The target is an anti-anti-sigma factor from Micromonospora pattaloongensis, or possibly one domain of it.

Target sequence: MGATTKSTVPLVEVAITDDIDTAAVPALTATFTEILSLRPHRVVVDLAECRGLDAAGVGMLLDVHRRLWRDGALLTLRSPTPRLRRILDLARVGHVLHIAADDGETP

The site takes in a helical stretch from His65 to Asp71, the strand residues Arg42 and Leu74, and loops that include Arg39 to His41, Gly72 and Ala73, and Gly94 to Ala100. The binder is a nanobody of 114 residues, numbered sequentially along its chain and not by an antibody scheme.

Starting binder: QVQLVESGGGLVQVGGSLRLSCVVSGSVSRIFGMGWYRQAPGKRREMVADILPPGRTNYAGSVKGRFTISRDNAKKTSYLQMNNVKPEDTGVYYCRLESYNDYWGQGTQVTVSS

Computed backbone of the complex, before any changes:
């Protein structure tokens, strides 16, 4: 449960396999709130299986970023599909959100 | 085009010190973080250190207390100060830049000799 506090962790990875949209935002926000309670250095959201993203979803991701940034931590979006990458580009979030390629572990 | 150029590698005796530098050239939208990774022969590339705003650092357990990462935002440069080096620190050291995209340098060799 999200109420159990643990020692700080260097990395948390979350795979999102469904839409990040208005309907999903409340549940995802609760999930990220639990993740942030762990005081991670980095949070990686794997978007390889994520099918959709709307304005509410982008807003939620920006809020997660701001909360992590305040703690000196970084949110990374990994491997968005071409469709999601296009949505993120149109939202002009490249100066705020870190987006990594799907093979960012090695060059 | 964005390029990362590592420098400062070379031969160093056990117990000695070495300072690596990584200079970013080209235009990037924003720098979220910088880091150093290393790869020894026959091993996988591993994280050594990284630094995120507002200066929060993270280190591999094997280097904590011996290595220090820092950055100079005006020069778009990251530094890795390696003190009290050990033979197991031998490897190719790669700089990583986290911006809207990830960027990697070509690497600089560090060899620790007795």
């Amino acid at each position: 449960m999200g109420a159990t506090t643990k020692s700080t962790v260097p990395l948390v990875e979350v795979a999102i396999t469904d839409d990040i949209d208005t309907a999903a935002v409340p549940a995802l926000t609760a999930t990220f709130t639990e993740i942030l309670s762990l005081r991670p250095h980095r949070v990686v959201v794997d978007l390889a299986e994520c099918r959709g993203l709307d304005a509410a979803g982008v807003g939620m991701l920006l809020d997660v970023h701001r909360r992590l940034w305040r703690d000196g931590a970084l949110l990374t979006l990994r491997s968005p599909t071409p469709r999601l990458r296009r949505i993120l580009d149109l939202a002009r979030v490249g100066h705020v959100l870190h987006i990594a390629a799907d093979d960012g572990e090695t060059p | 085009q964005v390029q990362l150029v590592e420098s400062g590698g070379g031969l160093v005796q056990v117990g000695g010190s070495l300072r690596l530098s990584c200079v970013v050239s080209g235009s990037v939208s924003r720098i979220f973080g910088m880091g150093w990774y290393r790869q020894a022969p026959g091993k996988r590339r591993e994280m050594v250190a990284d630094i995120l705003p507002p200066g929060r650092t993270n280190y591999a357990g094997s280097v904590k207390g011996r290595f220090t990462i820092s950055r100079d935002n005006a020069k778009k440069t990251s530094y890795l100060q390696m003190n009290n080096v050990k033979p197991e620190d031998t490897g190719v050291y790669y700089c990583r830049l986290e911006s809207y995209n990830d960027y990697w340098g070509q690497g600089t060799q560090v060899t620790v000799s007795s």

All structures and outcomes here are computer predictions, with no binding measured. Each step edits the template, the best design so far. At first this is the starting binder, which has no reliable predicted position on the target.

## Step 1: R56L

Computationally, the binder carrying R56L in CDR2 binds less well than the template. A long, positive side chain becomes a shorter hydrophobic one. Neither version settles convincingly on the target, so no contact can explain the drop. Arg56 stays.

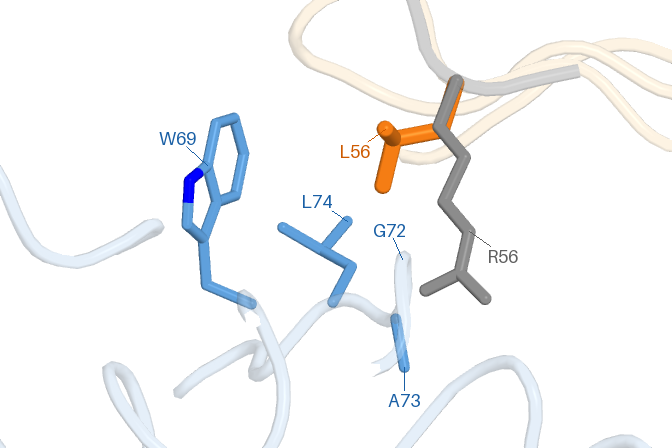
R56L near target Trp69, Gly72 and Leu74, with the old binder laid onto the new pose, the old side chain gray, the new one orange and target residues blue. The close-ups each come from a single predicted structure, whose polar contacts are dashed; only those that persist from model to model count as bonds in the text.

## Step 2: F32Y

With F32Y in CDR1, the hold on the target is predicted to loosen. The edit adds a polar hydroxyl to the aromatic ring, but the binder's placement is uncertain before and after, leaving the cause open. Phe32 stays.

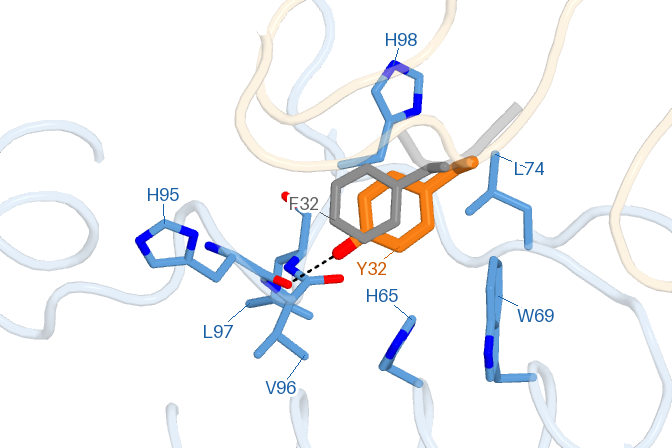
F32Y with target Trp69, Leu74 and His95 to His98.

## Step 3: L52T

With L52T in CDR2, the binder is expected to grip the target worse. Threonine is smaller and more polar than leucine and branches next to the backbone. There is still no dependable model of the complex to show which difference matters, and the edit is dropped.

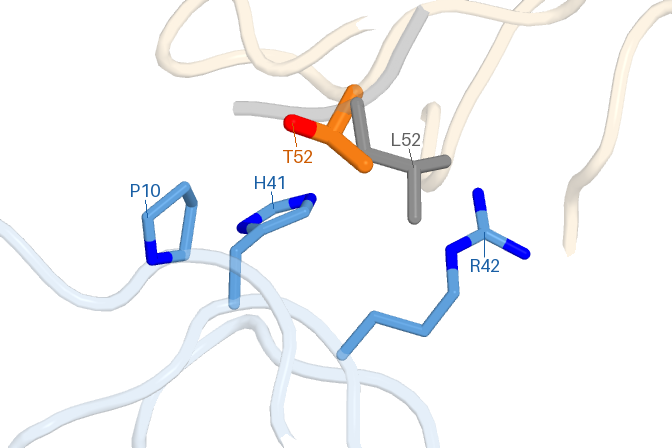
L52T near target Pro10, His41 and Arg42, with the old binder laid onto the new pose.

## Step 4: L52D

The binder carrying L52D also compares unfavorably with the template in predicted binding, and its position remains unresolved. Both a neutral polar residue and an acid fall short here, which tentatively suggests a preference for a hydrophobic side chain. Leu52 stays.

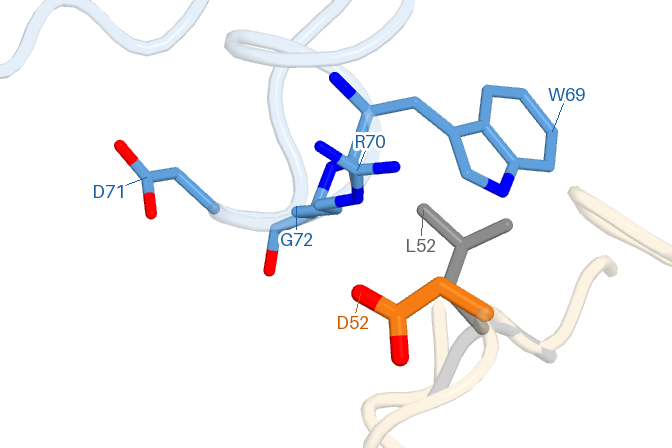
L52D near target Trp69 to Gly72, with the old binder laid onto the new pose.

## Step 5: N58Y and S99D

When N58Y and S99D are present, the modelled hold loosens. The first puts a large ring in CDR2 and the second a negative charge in CDR3. With no trustworthy contacts and both edits made at once, neither can be singled out. Both are dropped.

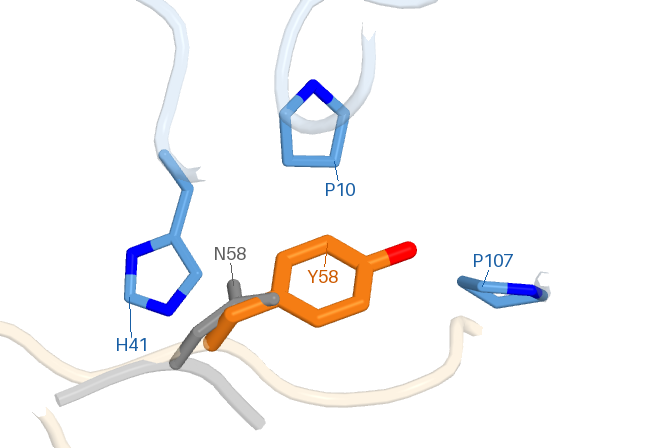
N58Y with target Pro10, His41 and Pro107.

## Step 6: E98D

With E98D in CDR3, the predicted grip is about the same. The side chain keeps its charge and shortens by one carbon. Since neither binder docks with confidence, the tie says little about the best length. The template keeps Glu98.

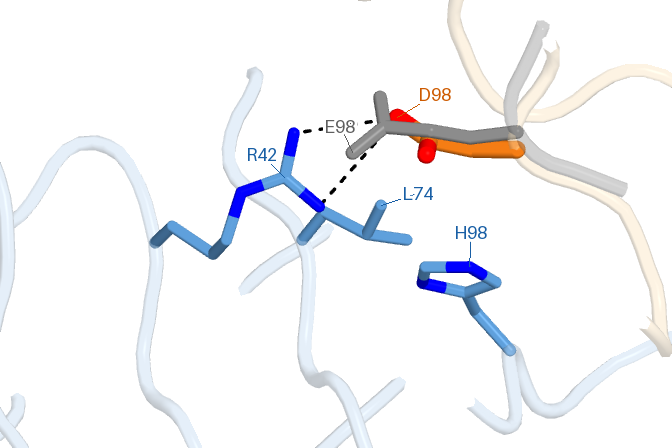
E98D with target Arg42, Leu74 and His98.

## Step 7: P53A

Computationally, the binder carrying P53A in CDR2 binds better than the template. The complex now takes a credible shape, with Ala53 resting against Trp69 on the target's helix.

Proline restricts the backbone, and this one is followed by another at position 54. Alanine may let the loop adjust while offering a small nonpolar surface to the tryptophan ring. P53A enters the template.

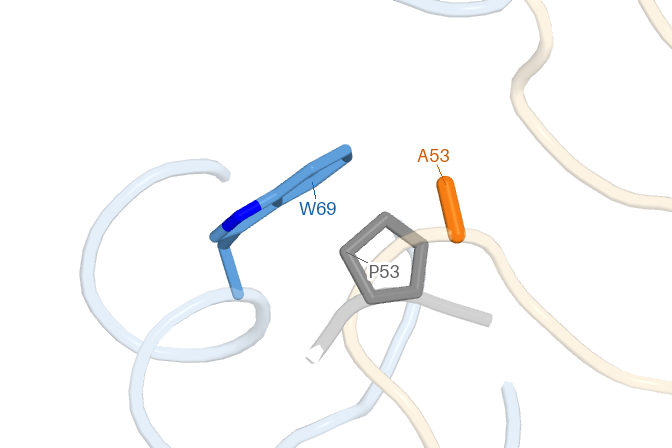
P53A with target Trp69.

## Step 8: P54K and D102T

With P54K in CDR2 and D102T in CDR3, the hold is predicted to tighten. Binder Pro54 lies against target Trp69, Gly72 and Ala73. Lys54 gives up Ala73 but adds a hydrogen bond to the Trp69 backbone, something proline cannot donate. Thr102, like the aspartate before it, hydrogen bonds to target His98.

Binder Arg56 also loses a close approach to the like-charged target Arg39, along with a backbone hydrogen bond to Gly72. The new bond and reduced repulsion may both help, but the edits' shares cannot be separated. Both are carried forward.

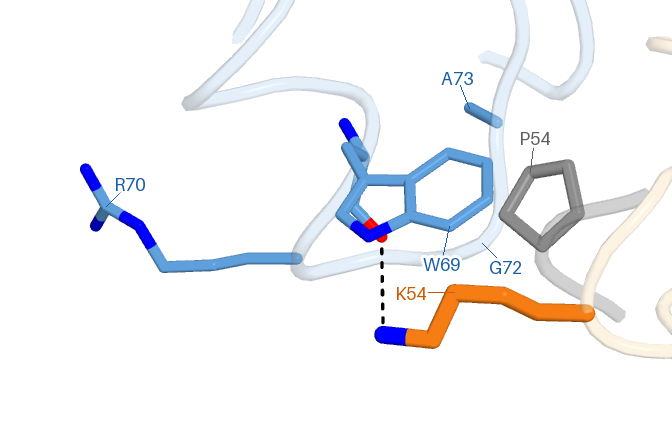
P54K with target Trp69, Arg70, Gly72 and Ala73.

## Step 9: R96K and T102D

With R96K and T102D, both in CDR3, the binder grips better in the prediction. Binder Arg96 sits close to target Arg42, positive against positive, whereas Lys96 makes no lasting contact. The restored Asp102 keeps the hydrogen bond to target His98.

Elsewhere, binder Asp50 gains contact with target His41 and binder Tyr100 with His95, while binder Trp104 loses a hydrogen bond to the target's Gly104 backbone. Relief of repulsion is a plausible reason for the gain, though the returning aspartate may contribute. Both edits join the template.

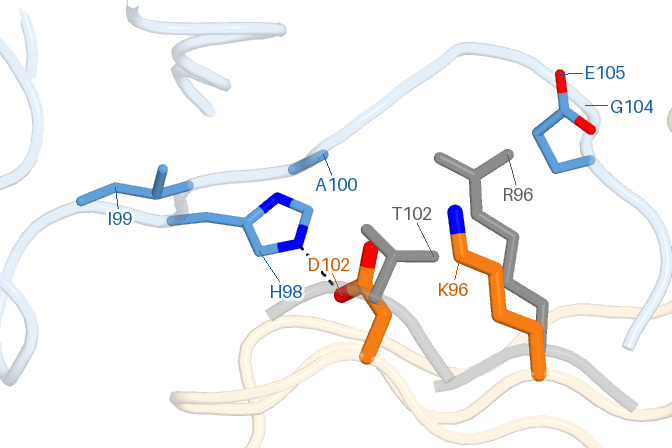
T102D and R96K with target His98 to Ala100, Gly104 and Glu105.

## Step 10: D102H

The binder carrying D102H has far weaker computed binding than the template. Binder Asp102 hydrogen bonds to target His98; the histidine instead leans on target Ala100. Binder Ser99 picks up a backbone hydrogen bond to His98, but binder Asp50 stops packing against target His41.

Aspartate and threonine both make the bond from position 102, so a compact, oxygen-bearing side chain seems to fit better than a ring. Asp102 stays.

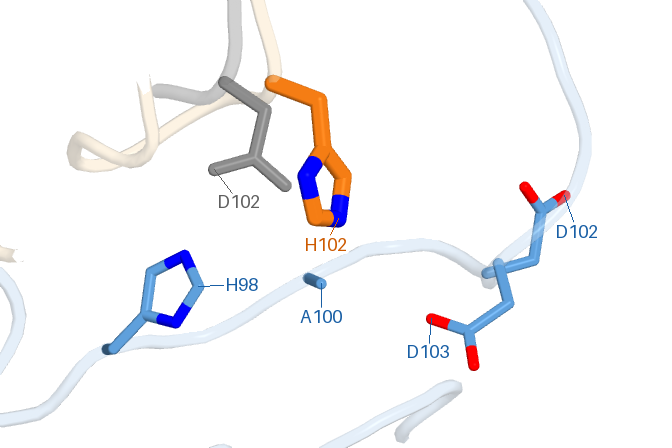
D102H with target His98, Ala100, Asp102 and Asp103.

## Step 11: Y100E

Once Y100E is present in CDR3, the predicted hold tightens. Binder Tyr100 lies against target Gly94 and His95, while Glu100 touches only His95. Binder Trp104 also comes away from target Pro107.

Contacts are only lost, so they do not explain the gain. An acid may suit a site rich in arginine and histidine, but no new salt bridge appears. Y100E is carried forward.

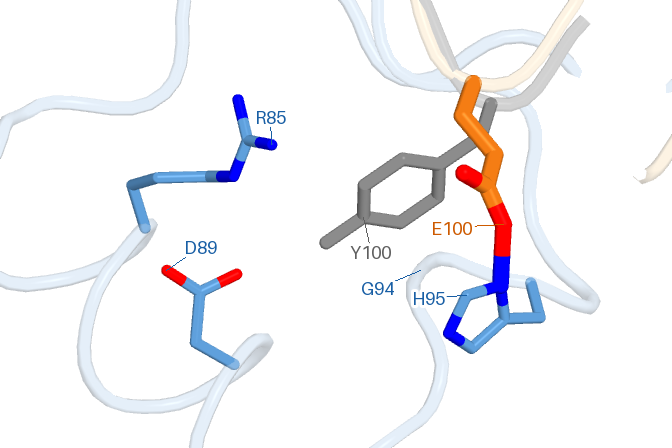
Y100E with target Arg85, Asp89, Gly94 and His95.

## Step 12: N58R

With N58R, the binder is predicted to grip far worse. Binder Asn58 packs against target His41, and with arginine the complex no longer has a reliable arrangement. A long, positive side chain may crowd His41 or be repelled by neighboring target Arg42. The tyrosine of step 5 was also larger, though it came with another edit. Asn58 stays.

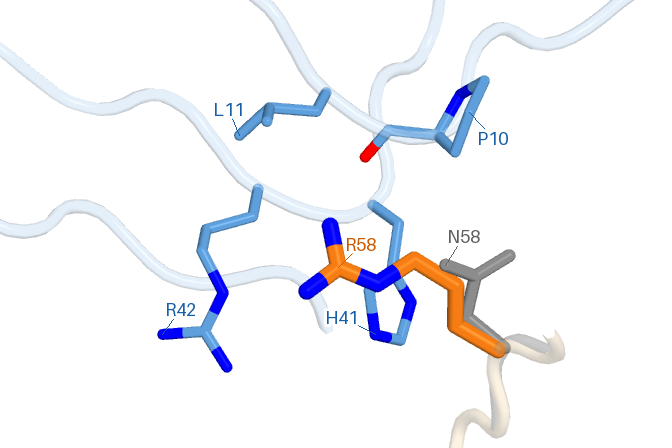
N58R near target Pro10, Leu11, His41 and Arg42, with the variant laid onto the earlier design's pose.

## Step 13: R56K

Computationally, the binder carrying R56K binds comparably to the template. Binder Arg56 hydrogen bonds to the backbone of target Arg39, Pro40 and Asp71 and packs against His41 and Gly72. Lysine keeps the packing without those bonds.

The bonds therefore seem to matter less than their appearance suggests. A long, positive side chain may be enough, which also fits the poorer leucine of step 1. The template keeps Arg56.

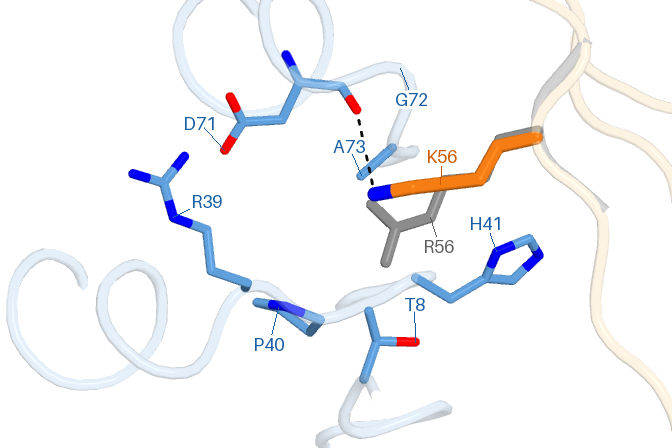
R56K with target Arg39 to His41 and Asp71 to Ala73.

## Step 14: D102R

With D102R in place, the modelled hold loosens greatly. The arginine abandons target His98, hydrogen bonding to the target's Asp103 backbone and lying against Gly104. Binder Glu98 gains a hydrogen bond to His98, but binder Glu100 leaves target His95, and binder Lys96 comes close to the like-charged target Arg42.

As with histidine, a larger residue loses the His98 bond and seems to unsettle the rest of CDR3. New bonds elsewhere do not compensate. Asp102 stays.

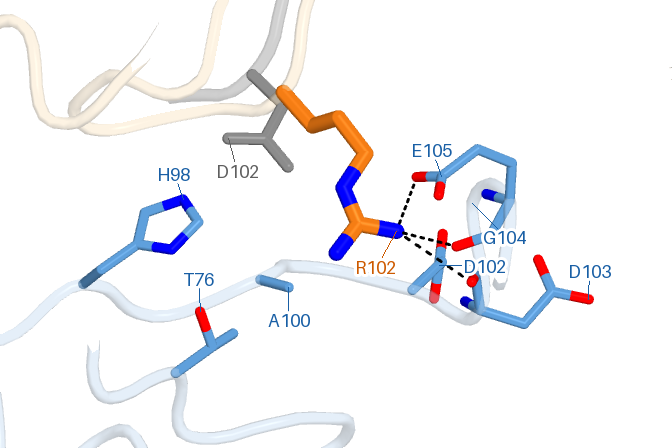
D102R with target His98, Ala100 and Asp102 to Glu105.

## Step 15: K54R

With K54R, the expected grip is about the same. Like lysine, arginine packs against target Trp69 and Gly72 and hydrogen bonds to the Trp69 backbone. It also reaches the Arg70 backbone, without a clear benefit. Either flexible, positive side chain appears to suit the exposed carbonyls at this helix end. Lys54 stays.

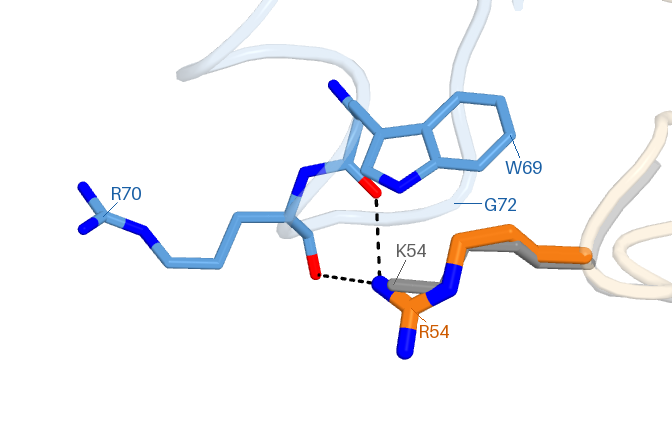
K54R with target Trp69, Arg70 and Gly72.

## Step 16: L52I

The binder carrying L52I falls far below the template in predicted binding. Binder Leu52 packs against target His41, Ala73 and Leu74; isoleucine loses His41. Binder Asp50 also loses its hydrogen bond to His41. Binder Arg56 trades its bonds to the target's Arg39 and Pro40 backbone for one to Gly72 and nears the positive charge of Arg39. A new contact between binder Arg45 and target Thr106 does not offset this.

Hydrophobicity alone is apparently insufficient. Isoleucine branches next to the backbone, as threonine does, and that shape may disturb the fit around His41. Leu52 stays.

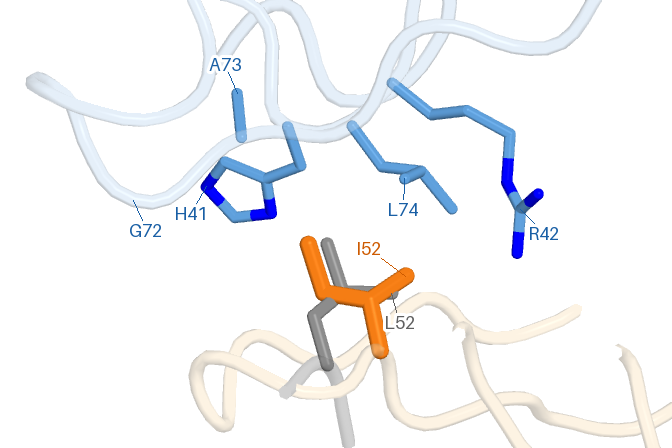
L52I with target His41, Arg42 and Gly72 to Leu74.

## Step 17: F32S and D102E

With F32S and D102E together, the hold is predicted to loosen sharply, and the binder's placement becomes uncertain. In the template, Phe32 packs against target Leu74, Val96, Leu97 and His98, and Asp102 hydrogen bonds to His98.

Serine is probably too small and polar to cover that largely hydrophobic patch, and glutamate may be too long for the bond. Either or both could be responsible, and both are dropped.

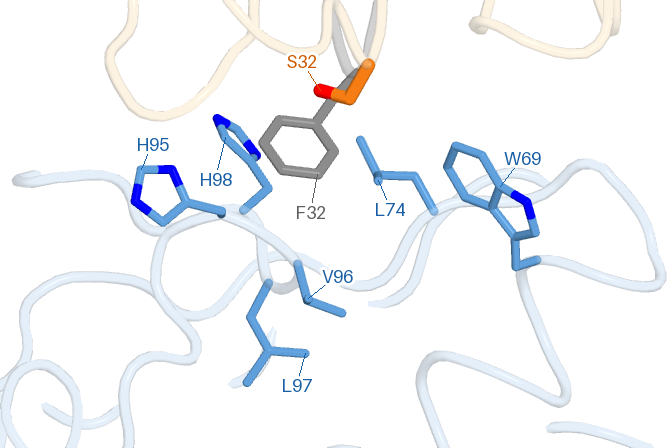
F32S near target Trp69, Leu74 and His95 to His98, with the variant laid onto the earlier design's pose.

## Step 18: K54Y

With K54Y, the binder grips worse in the model. Tyrosine still packs against target Trp69 and hydrogen bonds to it, but loses lysine's bond to the backbone and its contact with Gly72. A rigid, neutral ring seems less suited to the helix end than lysine or arginine. Lys54 stays.

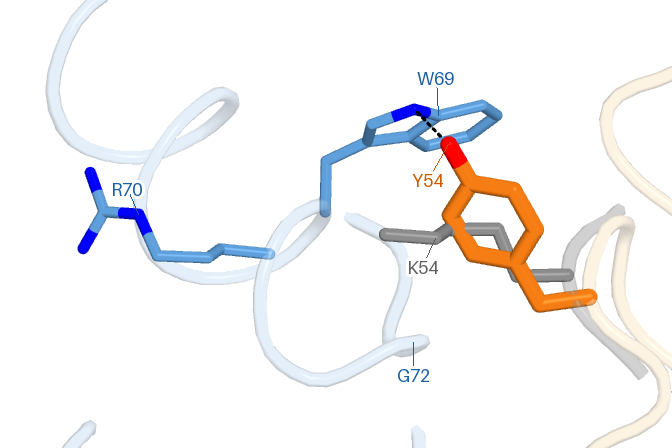
K54Y with target Trp69, Arg70 and Gly72.

## What the target wants

The best design is the template from step 11, which differs from the start by P53A, P54K, R96K and Y100E. Its predicted binding is far better than the starting binder's, and its interface is modelled with confidence.

Final binder: QVQLVESGGGLVQVGGSLRLSCVVSGSVSRIFGMGWYRQAPGKRREMVADILAKGRTNYAGSVKGRFTISRDNAKKTSYLQMNNVKPEDTGVYYCKLESENDYWGQGTQVTVSS

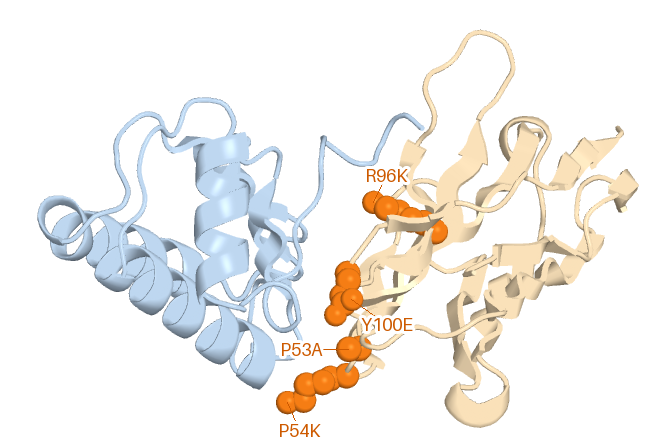
The whole final complex, with the target pale blue, the binder pale orange and the side chains that differ from the start as orange spheres.

The predictions favor a nonpolar center, with binder Phe32 on the target's Leu74 and Val96 to His98 patch and binder Leu52 against His41, Ala73 and Leu74. Along CDR2, they favor alanine at 53 against target Trp69, lysine or arginine at both 54 and 56, and the small, neutral Asn58 beside target His41.

Acids face the target's arginine and histidines. Binder Asp50 and Glu98 form salt bridges with Arg42, Asp50 also hydrogen bonds to His41, and Glu100 rests on His95, whose backbone bonds to binder Arg30. Asp50 and Arg30 are never varied, so their importance is untested. Position 102 appears to need a short side chain that bonds to target His98, with aspartate in the best design. Lysine at 96, clear of target Arg42, is favored only as part of a paired edit.

The predictions argue against proline at 53, polar or beta-branched residues at 52, tyrosine at 32, 54 or 100, leucine at 56, arginine at 58, and histidine or arginine at 102. The evidence against Tyr32, Thr52, Asp52 and Leu56 is less certain because it comes from poorly defined complexes. More contacts do not by themselves improve predicted binding here; side-chain shape and the placement of charge appear to matter more.